# Mutations in a minibinder designed against TusB

Target, the sulfurtransferase complex subunit TusB from Zooshikella: MAILHTVNKSAASHPALEQCLATMQADSALLLIENGVLNAINEGLKADQLALLAAQKRLYVLEVDAIARGITQRLLPNTQLVDDSEFVRLCTVFDTVQSWY

Starting binder, 77 residues: MRRRRPRYSIRLSPVRNPLGSRTLRIKLTPVDSDDGITEEEFARILEEAFPDADEDERRFFRRIARILLRRFDLYLQ

The two are predicted to dock like this:
């Protein structure tokens, strides 16, 4: 079952990303929102694992949240920035969405 | 090609993850209905489902509602 996972918190402050990564299947993807976008910078605690997802085009970052935090130029290579309409489209192409909050 | 607002039934299943994190499962199903829900109705449904939700949880639910419901024709249906 293909799941779009979302995470809204930084691994520096909350276990949500670590727990999400522990459950992800190969057909699933990860969208980072709110403070969760901070995970997708090169210096992040889980940057190595997220870089693998990004290389597989399975890592998305909500653009408005990255802009608000000033990190769009610091995102991991191959990270896919998405706006709200693309987020909604992603919710329709995966079998289900699981938000970790 | 002409863009149309998506019409979806939304199912929300709040789940307490045994690993400790809170999760919300969201399922969108295409529908032929012209009835939708407002952001306020969505937030109220979540507040009723989670009467003990803390302020962080309520704020997150409102954010999800804002993103998803902006793309449904909720105020025009």
């Amino acid at each position: 079952m293909a799941i779009l996972h979302t995470v809204n918190k930084s691994a520096a402050s909350h276990p949500a990303l670590e727990q999400c990564l522990a459950t992800m299947q190969a057909d699933s993807a990860l969208l980072l929102i709110e403070n969760g976008v901070l995970n997708a910078i090169n210096e992040g605690l889980k940057a190595d694992q997220l870089a693998l997802l990004a290389a597989q085009k399975r890592l998305y970052v909500l653009e408005v949240d990255a802009i608000a935090r000033g990190i769009t130029q610091r995102l991991l290579p191959n990270t896919q920035l998405v706006d709200d309409s693309e987020f909604v489209r992603l919710c329709t192409v995966f079998d289900t969405v699981q938000s970790w909050y | 090609m002409r863009r149309r607002r998506p019409r979806y039934s939304i199912r929300l299943s709040p789940v307490r993850n045994p690993l400790g994190s809170r999760t919300l499962r969201i399922k969108l199903t295409p529908v032929d209905s012209d009835d939708g829900i407002t952001e306020e109705e969505f937030a109220r449904i979540l507040e009723e489902a989670f009467p003990d939700a803390d302020e962080d949880e309520r704020r997150f639910f409102r954010r999800i509602a804002r993103i998803l419901l902006r793309r449904f024709d909720l105020y025009l249906q």

The site comprised the target's C-terminal strand and tail (D95 to Y101), a helical face (D84 to T92), and nearby residues including Q19, E34 and D65. The binder's second strand paired with the target strand, while its second helix reached across to the helical face.

All structures and binding effects were computed, not measured, and may be mistaken. Each design was compared with the template, the best design up to that point, which changed only where stated.

## I26->V

Binder I26, in the second strand, lay against target V97 and made backbone hydrogen bonds with T96 and V97. The interface after I26->V was predicted to be less stable. The binder could not be placed reliably; valine's missing carbon may have left the strand pairing poorly supported.

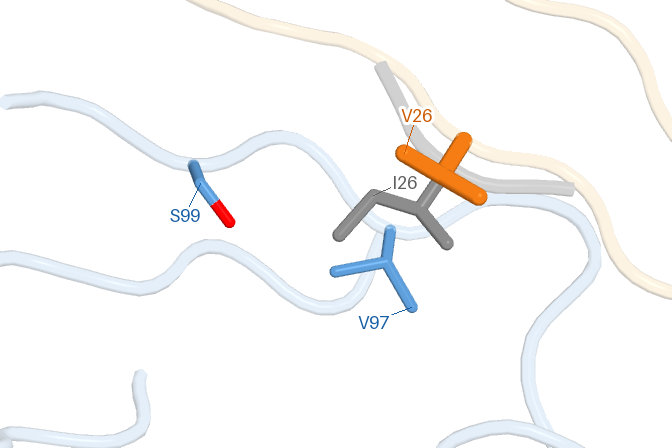
I26->V near target V97 and S99, with the old side chain gray, the new one orange and target residues blue. Each close-up shows one of several predicted models, with close polar atoms joined by dashes; the text follows the consensus of the predictions, so the two can differ.

## L28->N

Binder L28, further along that strand, rested on target C91. Predicted binding was greatly weakened by L28->N. No dependable complex emerged, possibly because a polar amide suits this nonpolar contact poorly.

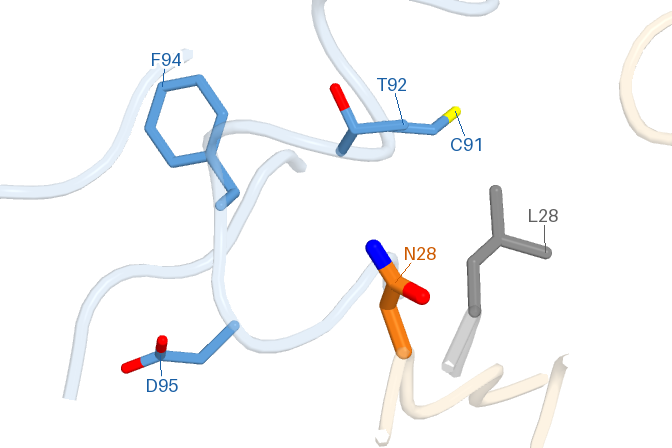
L28->N near target C91, T92, F94 and D95.

## R16->N

Binder R16, in the first strand, only grazed target Y101. R16->N made the binder less sticky toward the target in the prediction. Its placement became uncertain, which so marginal a contact does not explain.

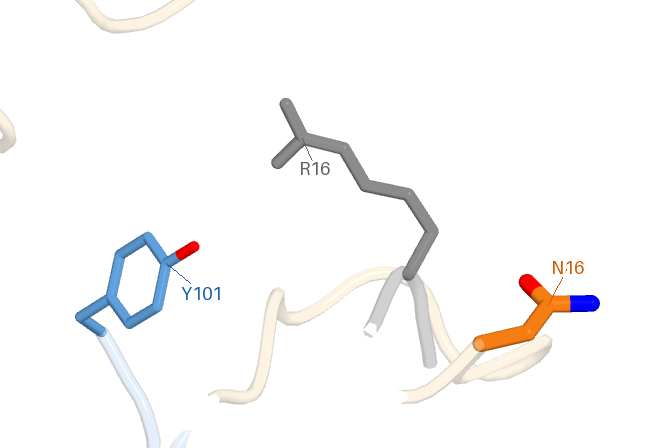
R16->N near target Y101.

## R25->Q

Binder R25, in the second strand, lay along target Q98 and hydrogen-bonded to it. The modelled interface after R25->Q was more stable, and this design became the template. Q25 only brushed target T96, V97 and Q98, while binder S21 traded contact with target W100 for a hydrogen bond to the A16 backbone. The contacts offer no clear reason, though removing charge from an arginine-rich binder may have helped.

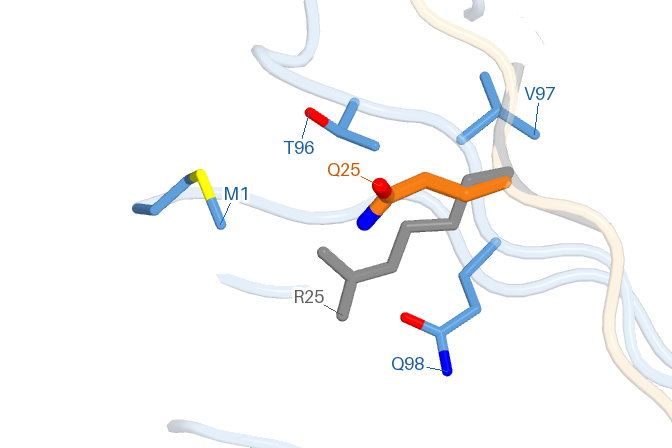
R25->Q near target M1, T96, V97 and Q98.

## I64->L

Binder I64, in the second helix, contacted target F87. Computed binding fell sharply with I64->L. No reliable arrangement was found. Leucine is similarly hydrophobic but branches differently, suggesting that shape mattered here.

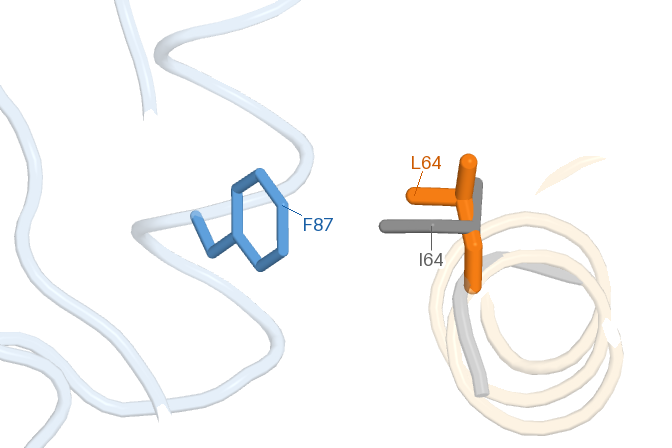
I64->L near target F87.

## I26->V with Q25 present

Binder I26 still sat against target V97 and shared backbone hydrogen bonds with it. On this template, I26->V was predicted to make the binder far less sticky. The complex was again uncertain, supporting the inference that valine was too small.

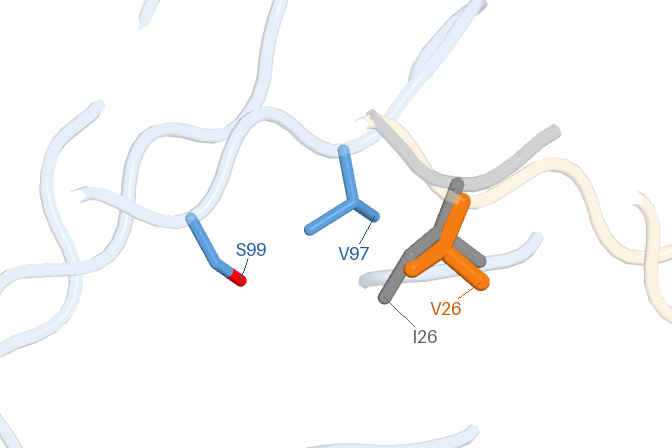
I26->V near target V97 and S99.

## T23->V and R71->Y

Binder T23, in the second strand, touched target Q98 and W100, while R71, in the second helix, touched target V88. The interface after both mutations was computed to be more stable, and both entered the template. V23 kept threonine's contacts, and Y71 spread over target D84, S85 and V88. A nonpolar neighbor for W100 and a broad ring on the helical face could each have helped, but their effects were not separated.

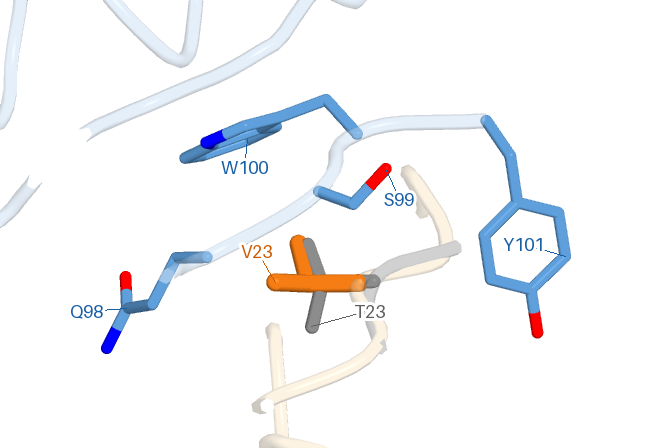
T23->V near target Q98, S99, W100 and Y101.

## D56->E and R70->Y

In the binder's second helix, D56 skimmed target K9, and R70 formed a salt bridge with target D84. Predicted binding was weakened by D56->E with R70->Y. E56 approached the likewise negative target E34, and Y70 made no lasting contact. Repulsion, the lost salt bridge or both may have been responsible.

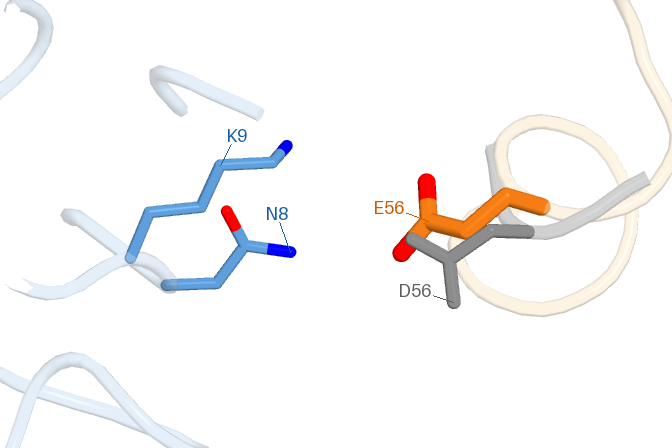
D56->E near target N8 and K9.

## R70->K

Binder R70 was salt-bridged to target D84. R70->K left the binder about as sticky as the template in the prediction. K70 hardly reached D84, so a nearby positive charge may have sufficed, or the bridge contributed little.

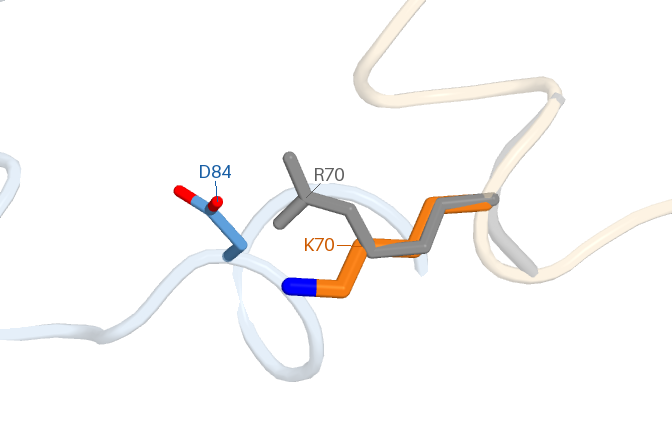
R70->K near target D84.

## L28->H and R59->Y

Binder L28 contacted target C91, and R59, in the second helix, formed a salt bridge with target E34. The modelled interface after L28->H and R59->Y was much less stable. The binder had no trustworthy placement. Another polar residue at 28 was a plausible cause, but so was the loss of charge at 59.

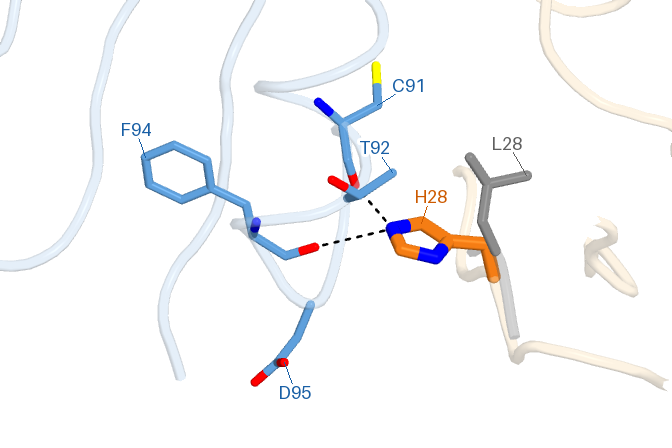
L28->H near target C91, T92, F94 and D95.

## L24->M

Binder L24, in the second strand, paired through its backbone with target S99 and leaned on Y101. Predicted binding improved with L24->M, which was carried forward. M24 kept both interactions and also settled against target S99, while binder Q25 gained contact with target T96. The longer, flexible side chain probably fitted this surface more closely.

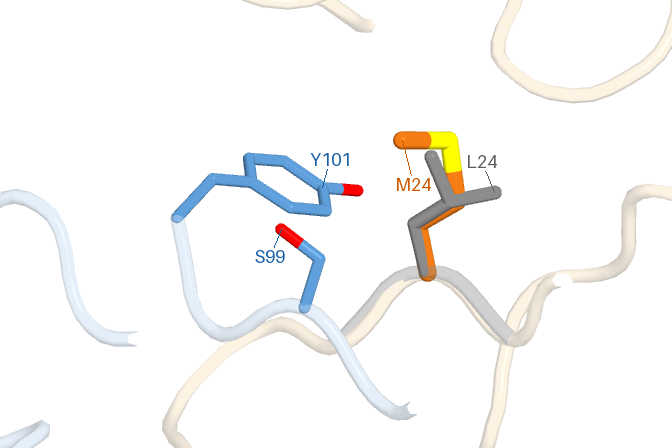
L24->M near target S99 and Y101.

## S21->V

Binder S21, early in the second strand, hydrogen-bonded to target Q19 and touched W100. S21->V made the binder neither more nor less sticky in the model. V21 retained only the W100 contact, and binder R22 lost its pairing with target Y101. New contacts, from binder L19 to target T23 and binder F60 to target S99, may have compensated.

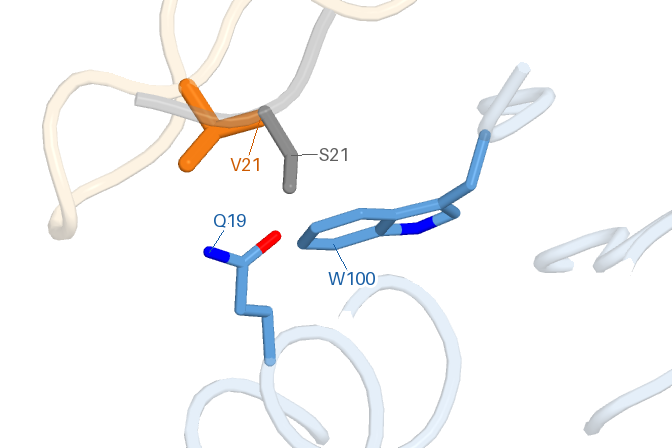
S21->V near target Q19 and W100, with the old binder superimposed on the new pose.

## L28->M

Binder L28 lay against target C91. The interface after L28->M was predicted to be about as stable as before. M28 made only light contact with target C91 and T92, suggesting that nonpolar character counted for more than a snug fit.

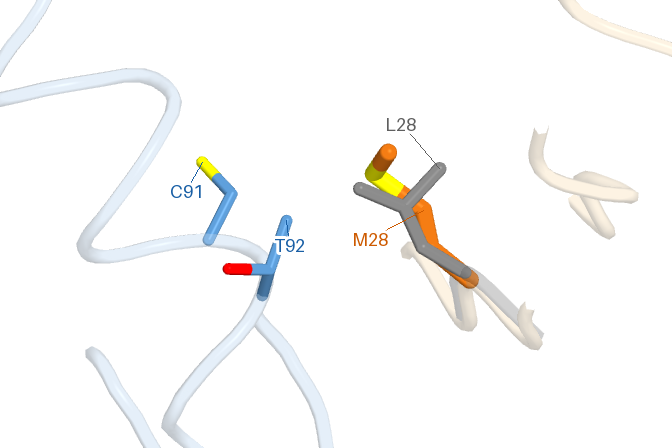
L28->M near target C91 and T92.

## I26->R and I64->V

Binder I26 paired with and lay against target V97, while I64 contacted target F87. Computed binding was greatly weakened by I26->R with I64->V. R26 kept the V97 interactions and hydrogen-bonded to target S99, but V64 lost touch with the target. A charge in hydrophobic surroundings and a gap beside F87 were both possible causes.

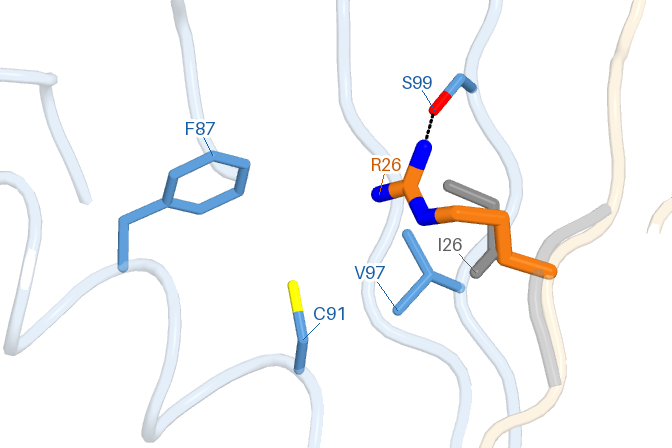
I26->R near target F87, C91, V97 and S99.

## K27->R and F72->E

Binder K27, in the second strand, hydrogen-bonded to the backbone of target D95, and F72, in a loop after the second helix, covered target V88 and T92. Together, K27->R and F72->E made the modelled binder less sticky. R27 only grazed target D95 and T96, and E72 scarcely met V88. Losing either the hydrogen bond or the aromatic cover could account for this.

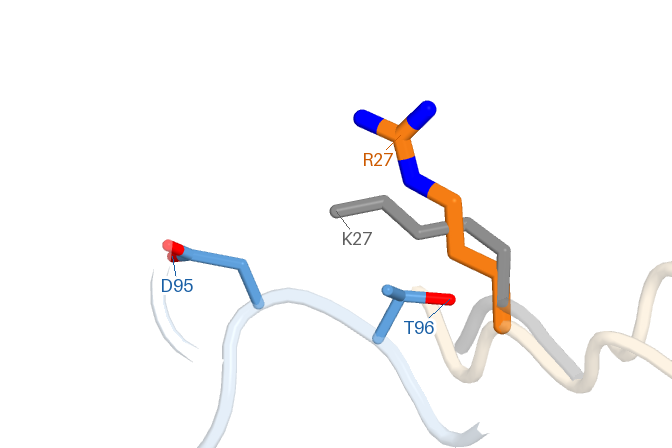
K27->R near target D95 and T96.

## I64->Q

Binder I64 rested on target F87. The predicted interface after I64->Q was less stable. Q64 still reached F87, but binder F50 lost contact with target Y101. Like leucine, glutamine probably failed to reproduce isoleucine's fit, and it also put a polar group beside the ring.

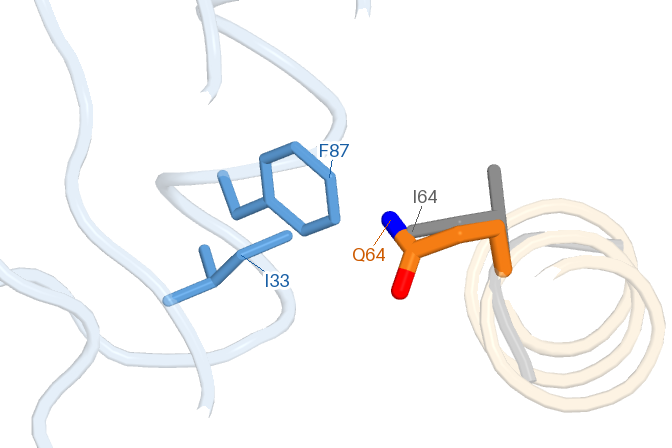
I64->Q near target I33 and F87.

## L19->D, R22->K and K27->T

Binder L19, in a loop, touched target Q19 and made a backbone hydrogen bond to it. R22 paired with and lay against target Y101, and K27 bonded to the target D95 backbone. Predicted binding improved with these three mutations, and all joined the template. K22 kept arginine's contacts and T27 hydrogen-bonded to target T96. D19 still touched target Q19, although binder positions 19 and 21 lost their hydrogen bonds to it. The T96 bond or the lower positive charge may have helped, but no mutation was isolated.

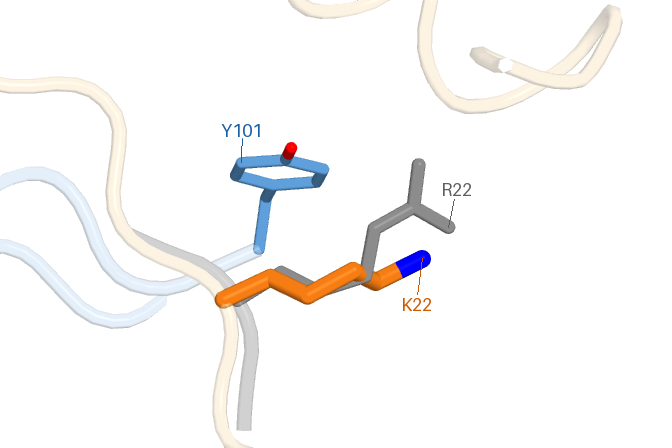
R22->K near target Y101.

## M24->L, F60->H and F61->H

Binder M24 contacted target S99 and Y101. In the second helix, F60 touched target N8, I33, E34 and Y101, and F61 touched Y101. M24->L, F60->H and F61->H together made the binder far less sticky in the prediction. H60 hydrogen-bonded to target N8, E34 and S99, and H61 still met Y101, but L24 lost side-chain contact with S99. The reversal at 24 undid an earlier gain, and polar rings probably replaced phenylalanine poorly.

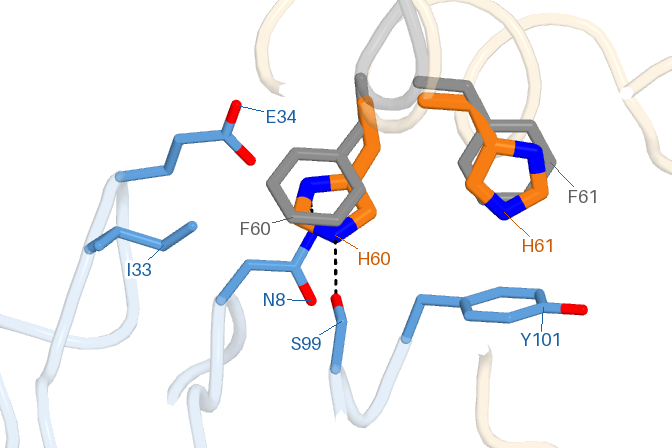
F60->H and F61->H near target N8, I33, E34, S99 and Y101.

## R3->S, S21->V and F60->H

Binder R3, in the N-terminal loop, had no persistent target contact. S21 touched target Q19 and W100, and F60 touched target N8, I33, E34 and Y101. The computed interface after these mutations was less stable. S3 stayed clear of the target, and V21 added contacts with target H14, P15 and A16. H60 formed the same hydrogen bonds as before but left Y101, and binder R59 lost its salt bridge to target E34. Since S21->V alone had been neutral on an earlier template, F60->H was the likeliest cause, though it was never tested alone.

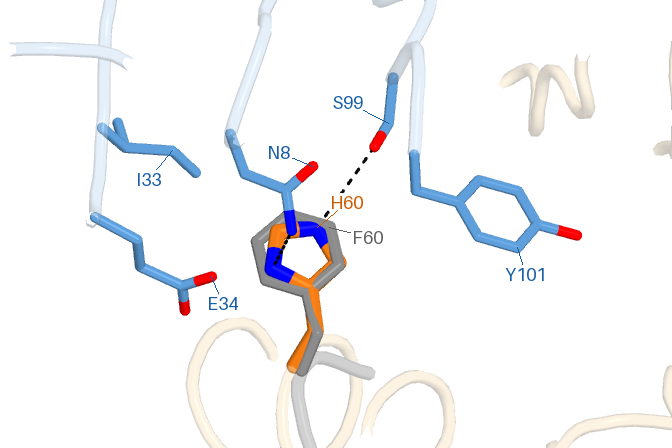
F60->H near target N8, I33, E34, S99 and Y101.

## The resulting binder

The best design carried L19->D, R22->K, T23->V, L24->M, R25->Q, K27->T and R71->Y. It was predicted to bind far better than the starting binder, with a confidently modelled interface.

Final sequence: MRRRRPRYSIRLSPVRNPDGSKVMQITLTPVDSDDGITEEEFARILEEAFPDADEDERRFFRRIARILLRYFDLYLQ

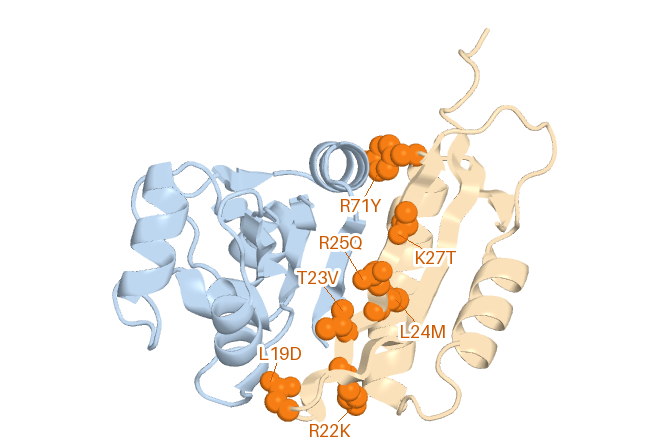
The final complex, with the target pale blue, the binder pale orange and side chains that differ from the start as orange spheres.

## What the predictions favored

The predictions favored a binder strand paired through positions 22, 24 and 26 with target Y101, S99 and V97. They preferred methionine at 24, isoleucine at 26, and leucine or methionine at 28 beside target C91. Glutamine outperformed arginine at 25, while V23 and T27 were favored only alongside other mutations.

In and just after the binder's helix, the preferred design kept F60 and F61 against target Y101, I64 against F87, and Y71 and F72 over V88. Binder R59 and R63 met target E34, with R63 also reaching D65, and either arginine or lysine served at 70 near target D84.

The predictions argued against shortening I26, reshaping I64, replacing R16 with asparagine, or placing polar residues at 28 and 64. Combinations that removed F60, F61 or F72 also fared worse, even when they added hydrogen bonds.